# Interface edits in a nanobody designed against RsfS

The target was ribosomal silencing factor RsfS from an unclassified Geomicrobium.

Target sequence: MNDQPLVKLAVQAADSKNAQNIKVLHMNGISVVADYFMITHGSSVKQVHAIASEVKEQAEKNGYETKRMEGYREGRWVLIDLGDVVAHVFHEDDRLYYNLEKLWGEADQIEVGRMLA

Starting nanobody (numbered sequentially, not by an antibody scheme): QVQLQESGGGLVQAGGSLRLSCAAAGRTSSIYSMGWFRQAPGKEREFVGTMSFVLGVTYYADSVKGRFIISRDNAKNTVYLQMNSLKPEDTAVYYCAASRRWYPRDDEYDYWGQGTQVTVSS

Computed backbone of the complex, before any changes:
């Protein structure tokens, strides 16, 4: 998505910390809190922290305010509200447990590969 | 500025069911989750379950999983706790709680009701 700089920034930040299975959902008409959800996971609490911190840091460096960050301490499901984008960084066990793509199943999934090139 | 009112408590025999309600009033626009806690005499208050309105996620304590169901009236700021297969160990005062967090931890609830007694006889 050429006109979605915050989405691209979040995806690239997560990828730089080896986040796995990065997905972007377009929440138009489904959620009132954000235009996009980015959903990804790490394999350990330490990696979840690294992914979440990097997403937050890169967004702030580029002028985006972190409006909300929940769950960082535990590192099982970290939620980062950047306004138009909400990032969800899971520990891999918890992502499978919640299956958020199924819960938000009507959302269009955005092609991520172009953002990483 | 948020008021929570529980209702629906009472006496029920083991194996029975009961439905609690919690109505939220006041400045509810920043309440993103509501849940239930309980406290038995002489014990610490414990988490029962919560619903995140924004994320659409509901989760429960292990002791009540599969027996208790949280639901919401989408037209109102009211949540319910359907309690099935009740056991004497479920006897407690049940509290409704609300949070400005999207998925609060146990110490992140901002508003509390006065509680409603549930007594399960053997």
């Amino acid at each position: 998505m050429n006109d979605q700089p915050l989405v691209k920034l979040a995806v690239q930040a997560a990828d730089s910390k080896n986040a796995q299975n990065i997905k972007v959902l377009h929440m138009n008409g489904i959620s009132v809190v954000a235009d996009y959800f980015m959903i990804t996971h790490g394999s350990s609490v330490k990696q979840v922290h690294a992914i979440a911190s990097e997403v937050k840091e890169q967004a702030e460096k580029n002028g985006y305010e972190t409006k909300r960050m929940e769950g960082y301490r535990e590192g099982r499901w970290v939620l980062i509200d950047l306004g138009d984008v909400v990032a969800h960084v899971f520990h891999e066990d918890d992502r499978l447990y919640y299956n958020l793509e199924k819960l938000w199943g009507e959302a269009d999934q955005i092609e991520v590969g172009r953002m990483l090139a | 500025q948020v008021q929570l009112q529980e209702s629906g408590g009472g006496l029920v025999q083991a194996g029975g069911s009961l439905r609690l309600s919690c109505a939220a009033a006041g400045r509810t626009s920043s309440i993103y989750s509501m849940g239930w806690f309980r406290q038995a005499p002489g014990k610490e208050r414990e988490f029962v379950g919560t619903m995140s309105f924004v994320l659409g996620v509901t989760y429960y304590a292990d002791s009540v999983k599969g027996r208790f169901i949280i639901s919401r009236d989408n037209a109102k700021n009211t949540v319910y706790l359907q309690m099935n297969s009740l056991k004497p160990e479920d006897t407690a005062v049940y509290y409704c709680a609300a949070s400005r967090r999207w998925y609060p931890r146990d110490d992140e609830y901002d508003y509390w009701g006065q509680g409603t007694q549930v007594t399960v006889s053997s």

All structures and outcomes were computed predictions, not experimental measurements.

## 1. Y59I

The first edit, Y59I, replaced a tyrosine in the binder's CDR2 that had no consistent contact with the target. It was predicted to be advantageous, and the variant became the baseline. I59 rested against target Y98, which also gained a hydrogen bond from binder Y103. The compact, nonpolar isoleucine probably suited the surface of this target ring better.

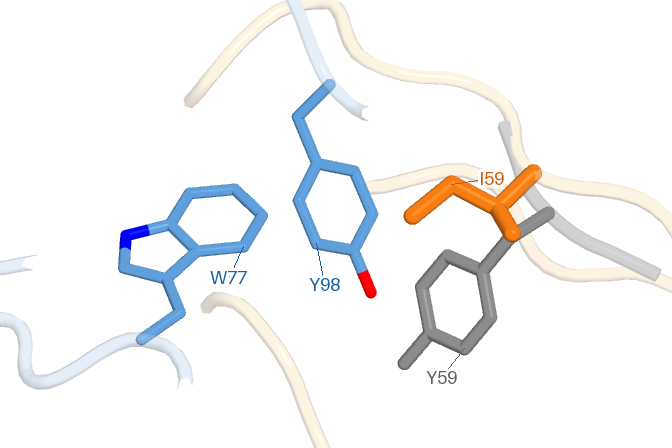
Y59I near target W77 and Y98, with the old side chain in gray, the new one in orange and target residues in blue. Here and below, any dashes link polar atoms that lie close in one sampled model; the discussion ignores those that don't recur across predictions.

## 2. Y103P

Y103P altered a CDR3 tyrosine that touched target W77 and Y98, hydrogen-bonded to Y98 and formed a backbone hydrogen bond with target E70. The edit was predicted to destabilize the complex and was dropped. The binder adopted a different pose, with P103 against target R76, W77 and Y98. Proline lacks both a hydroxyl and a backbone NH, which may explain the lost hydrogen bonding.

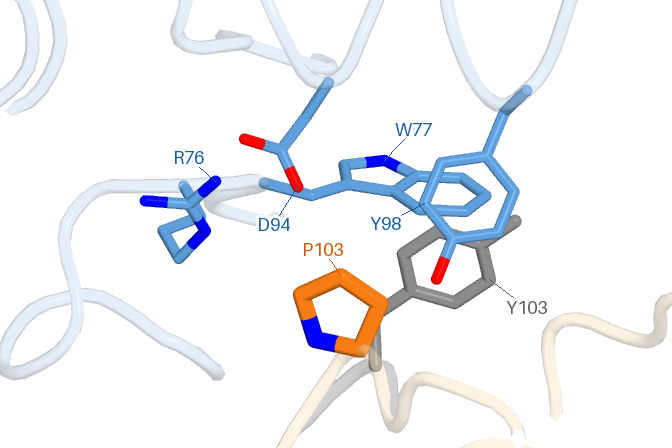
Y103P near target R76, W77, D94 and Y98, with the old binder superimposed on the new pose.

## 3. Y103D

Y103D replaced the same binder tyrosine, the partner of target E70, W77 and Y98, with aspartate. Predicted to be severely damaging, this edit was also discarded. The binder could no longer be placed reliably. A short, negatively charged side chain was presumably ill suited to a site with aromatic rings and a nearby glutamate.

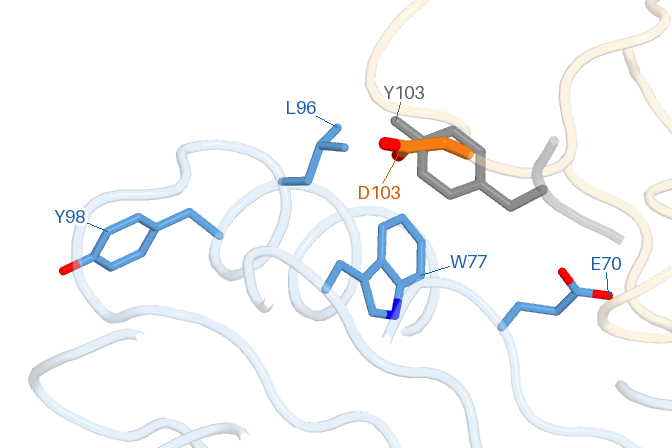
Y103D with target E70, W77, L96 and Y98.

## 4. V57L and R100N

V57L changed a CDR2 valine that contacted target L103, while R100N changed a CDR3 arginine with a backbone hydrogen bond to target R68. Together they were predicted to stabilize the complex, and both entered the baseline. Binder L57 reached target W77 and L100 as well as L103, and binder N100 kept the backbone bond. Fuller hydrophobic contact or less positive charge near target R68 could have accounted for the gain.

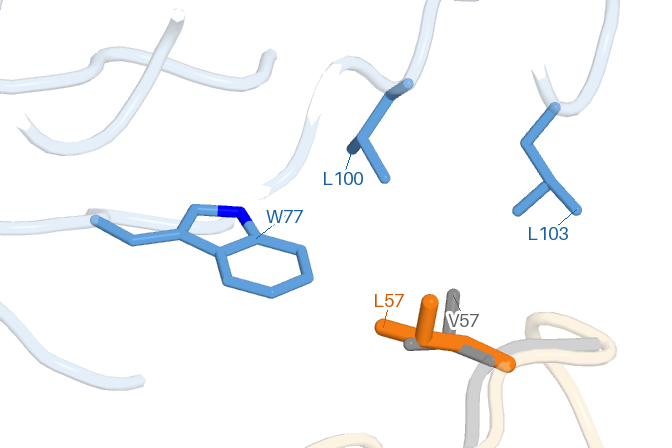
V57L beside target W77, L100 and L103.

## 5. V54L and N100E

This variant combined V54L, at a CDR2 contact with target V33, and N100E, at the CDR3 position whose backbone bonded to target R68. The pair was predicted to be very harmful, so the baseline stood. Both new residues retained their predecessors' contacts, which left the result unexplained and attributable to neither edit alone.

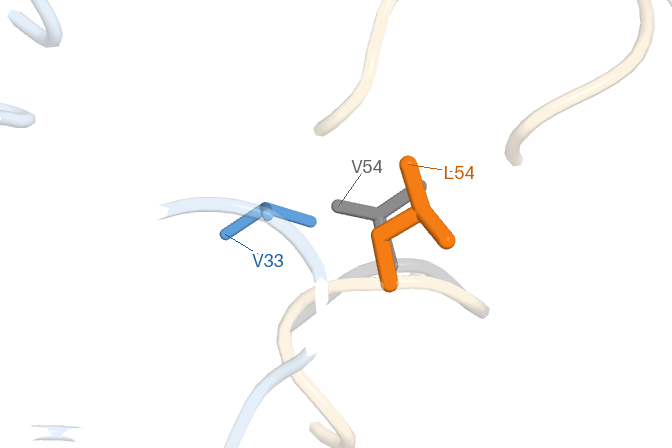
V54L next to target V33.

## 6. W102F

W102F reduced the size of a CDR3 tryptophan that lay against target V33, R68, L79, D81 and V86 and made a backbone hydrogen bond to target E70. The edit was predicted to be damaging and was not kept. F102 preserved these interactions except that with V86. Elsewhere, binder L55 gained contact with target F37, and binder L57 lost target L100. The smaller ring probably filled the site less completely.

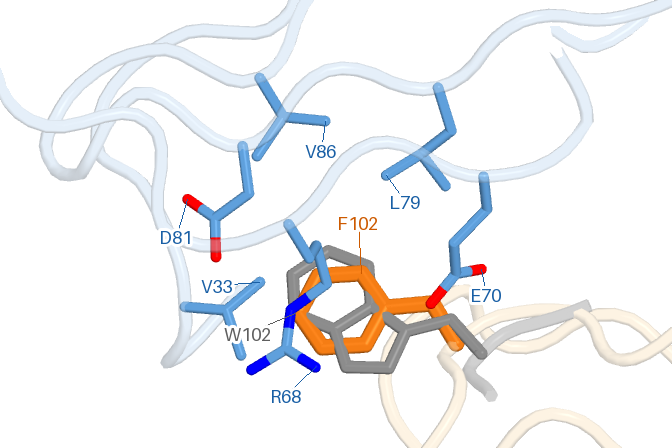
W102F among target V33, R68, E70, L79, D81 and V86.

## 7. D107R

D107R reversed the charge of a CDR3 aspartate that only grazed target R73. It was predicted to be tolerated, with no clear change, and the baseline retained aspartate. The new arginine placed a positive charge near target R73. The absence of a clear penalty suggested that charge mattered little at this peripheral position.

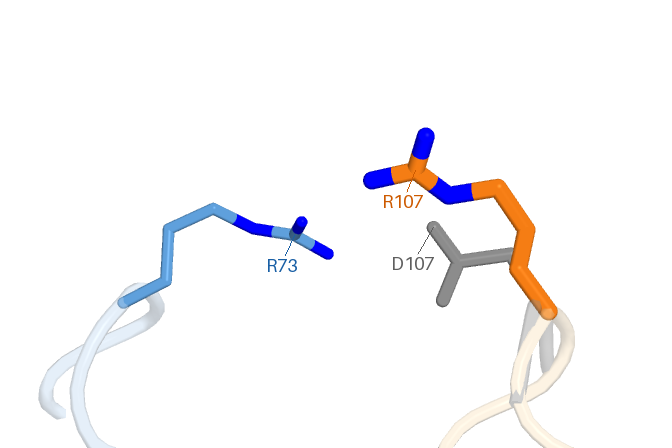
D107R beside target R73.

## 8. L57I, W102R and Y103F

L57I, W102R and Y103F were introduced together. Binder L57 had touched target W77, L100 and L103, binder W102 the patch around target V33 and L79, and binder Y103 target E70, W77 and Y98. The combination was predicted to destabilize the complex greatly and was rejected.

In an altered pose, I57 met target I30, S31 and L103, and F103 met target W77, N99 and L100. Binder R102 contacted target L79, formed a salt bridge with target E70 and hydrogen-bonded to the target backbone at E70 and W77. These polar interactions apparently could not compensate for the original arrangement, although no single edit could be blamed.

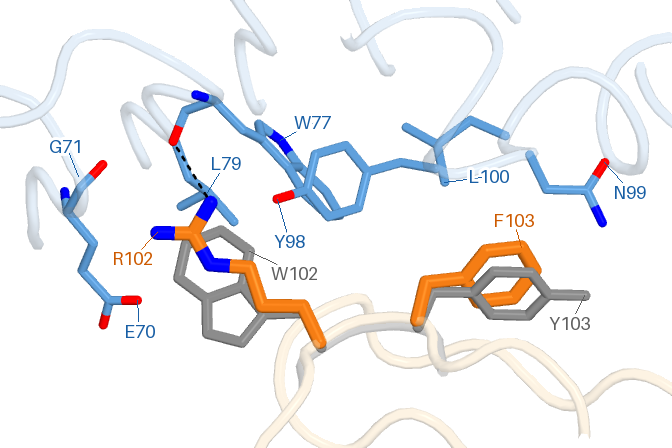
W102R and Y103F near target E70, W77, L79, Y98, N99 and L100, with the old binder superimposed on the new pose.

## 9. G56L and R105K

G56L added a side chain to a CDR2 glycine that brushed target L103, and R105K replaced a CDR3 arginine lying against target E74. This variant was predicted to be harmful and was set aside. L56 made only marginal contact with target I30 and L103, K105 still touched target E74, and binder L57 lost target L100. Reduced loop flexibility at position 56 or loss of arginine's guanidinium group may have contributed.

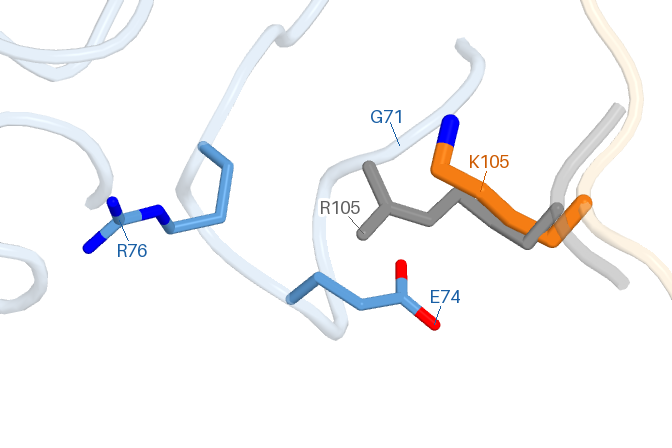
R105K with target G71, E74 and R76.

## 10. R101K and D107P

R101K and D107P both fell in CDR3, where R101 leaned on target E70 and D107 scarcely reached target R73. The edits were predicted to be highly damaging, and neither was retained. K101 stayed against target E70, while P107 had no persistent partner. These small contact changes did not explain the outcome, though proline might have constrained the loop unfavorably.

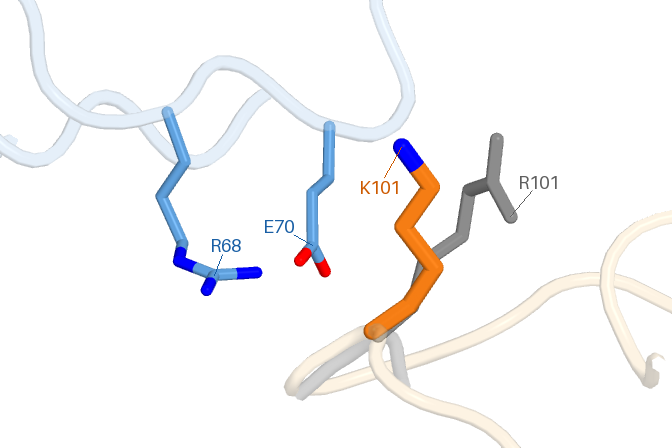
R101K near target R68 and E70.

## 11. Y32F

Y32F removed the hydroxyl from a CDR1 tyrosine in contact with target R68. The edit was predicted to be harmless but of no clear benefit, leaving the baseline unchanged. F32 maintained the contact, which suggested that the ring alone was sufficient.

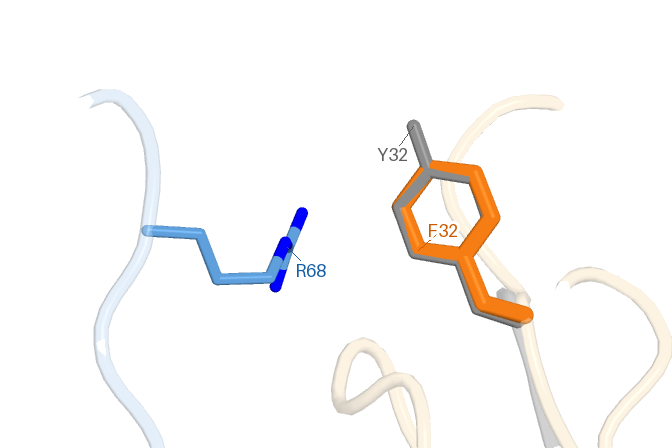
Y32F beside target R68.

## 12. L57F and R101K

L57F enlarged the CDR2 leucine that touched target W77, L100 and L103, and R101K again altered the binder's contact with target E70. The pair was predicted to destabilize the complex and was not carried forward. Both residues kept their partners, so the contacts offered no explanation. R101K was shared with variant 10, hinting at a preference for arginine, but it was not isolated in either case.

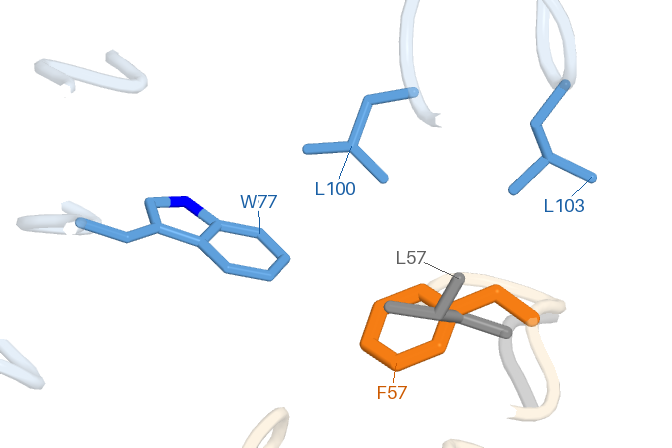
L57F with target W77, L100 and L103.

## 13. Y32F, N100Q and D107W

Here Y32F was combined with N100Q and D107W. Binder Y32 had rested against target R68, binder N100 had bonded to that arginine through the backbone, and binder D107 had skimmed target R73. The set was predicted to be helpful and was adopted into the baseline.

F32 and Q100 preserved the interactions with target R68, and W107 had no stable target contact. Binder R105 gained contact with target G71, while binder D106 came near the like-charged target E74. Since Y32F alone had been neutral, a subtle adjustment of CDR3 by the other edits was a plausible cause, but their contributions could not be separated.

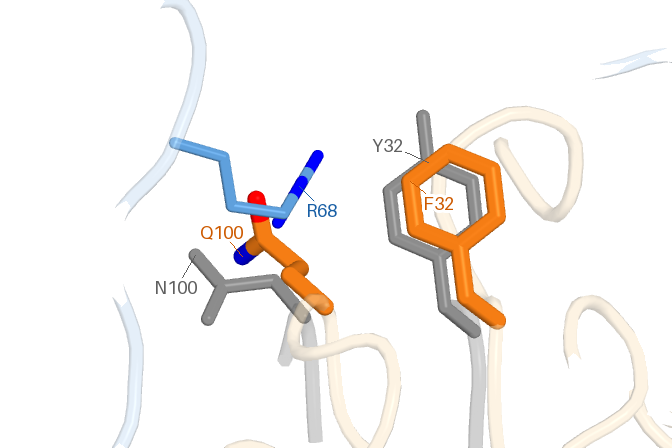
N100Q and Y32F around target R68.

## 14. R105T

R105T shortened the CDR3 arginine that now touched target G71 and E74 and hydrogen-bonded to the backbone of target W77. A strongly harmful effect was predicted, and the baseline kept arginine. T105 made no lasting target contact. Binder L55 also lost its backbone hydrogen bond to target W104, and binder Y103 lost both packing and hydrogen bonding with target Y98. The long arginine therefore appeared to help seat CDR2 as well as CDR3.

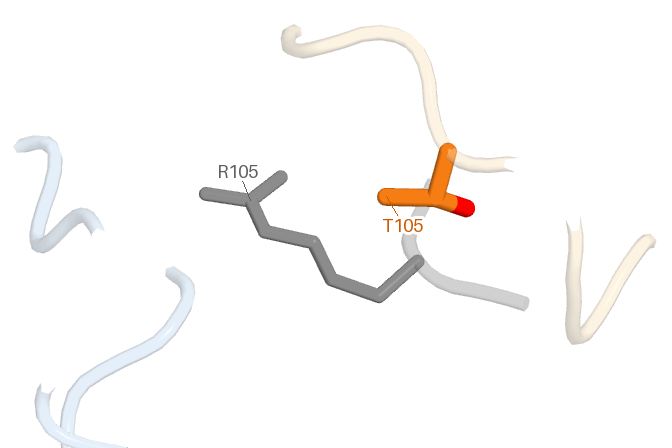
R105T with the old binder superimposed on the new pose and no target residue near enough to be drawn.

## 15. F32R, L55E and L57I

This variant carried F32R in CDR1 with L55E and L57I in CDR2. F32 had contacted target R68, and L57 target W77, L100 and L103. Binder L55 had nestled among target W77, L79 and W104, with a backbone hydrogen bond to the last. The edits were predicted to be severely damaging and were discarded. No reliable binding arrangement emerged. A carboxylate in a hydrophobic site and an arginine facing target R68 were both plausible causes, and L57I may also have contributed.

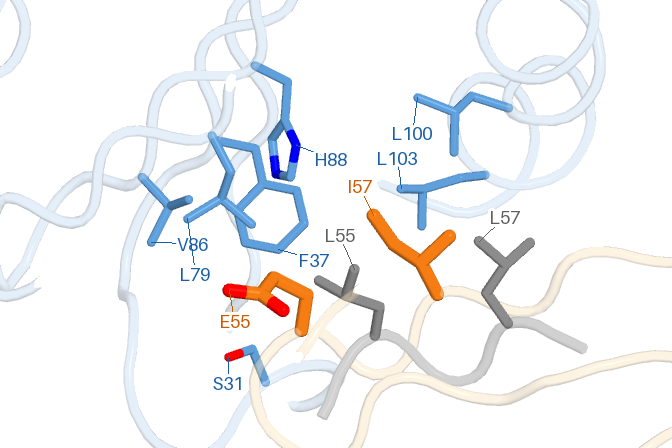
L55E and L57I with target S31, F37, L79, V86, H88, L100 and L103.

## 16. R101H and R105A

R101H and R105A replaced the CDR3 arginines that engaged target E70 and target G71, E74 and W77, respectively. They were predicted to destabilize the complex greatly, so the baseline was retained. H101 still touched target E70, but A105 had no regular partner. Binder L55 lost packing with target W104, while target Y98 lost its contact with binder I59 and its hydrogen bond with binder Y103. The resemblance to R105T suggested that shortening residue 105 was at least partly responsible.

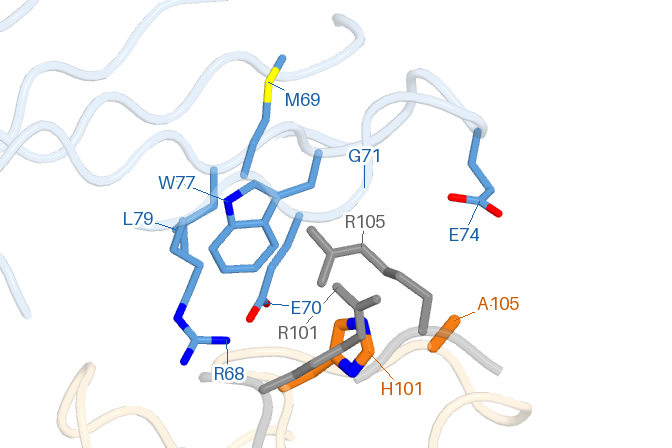
R105A and R101H near target R68, E70, G71, E74 and W77.

## 17. R101Y

R101Y put an aromatic ring in place of the binder arginine adjoining target E70. This single edit was predicted to be very harmful and was not adopted. Y101 kept that contact, but binder R105 lost its packing with target G71 and E74, as did binder L55 with target W104. Arginine's flexibility and positive charge beside the glutamate may have helped align the wider interface.

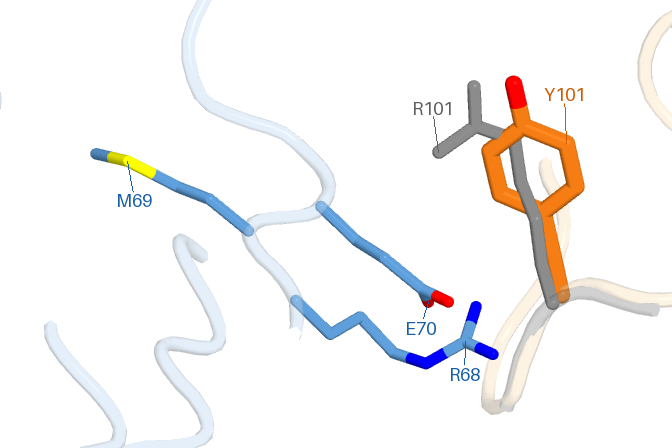
R101Y beside target R68, M69 and E70.

## Final design and predicted preferences

The best design was variant 13, which carried Y32F, V57L, Y59I, R100Q and D107W relative to the start. It was predicted to form a far more favorable complex than the starting nanobody, and its interface was modelled with confidence.

Final sequence: QVQLQESGGGLVQAGGSLRLSCAAAGRTSSIFSMGWFRQAPGKEREFVGTMSFVLGLTIYADSVKGRFIISRDNAKNTVYLQMNSLKPEDTAVYYCAASQRWYPRDWEYDYWGQGTQVTVSS

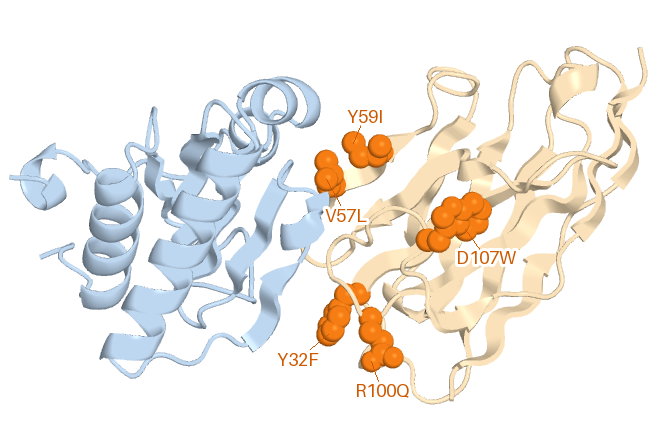
The final complex, with the target in pale blue, the binder in pale orange and side chains that differ from the start as orange spheres.

The predictions favored aliphatic CDR2 side chains against the target's hydrophobic surface: binder L55 and L57 over target W77, L79, L100, L103 and W104, binder V54 at target V33, and binder I59 at target Y98. In CDR3, they favored tryptophan at 102 to fill the site around target V33, L79 and V86, and tyrosine at 103 for aromatic contact and hydrogen bonding with target Y98. Both also made backbone hydrogen bonds to target E70. Arginine was preferred at binder positions 101 and 105, beside the acidic target residues E70 and E74.

Binder position 32 accepted tyrosine or phenylalanine, and the peripheral position 107 accepted aspartate, arginine or tryptophan. Neutral amides at binder position 100 accompanied gains, though always alongside other edits.

The predictions argued against shrinking binder W102 or R105, replacing Y103 with proline or aspartate, and putting tyrosine at 101. Charge at binder positions 55 or 102 and proline at 107 were also suspect, on evidence from combined edits only.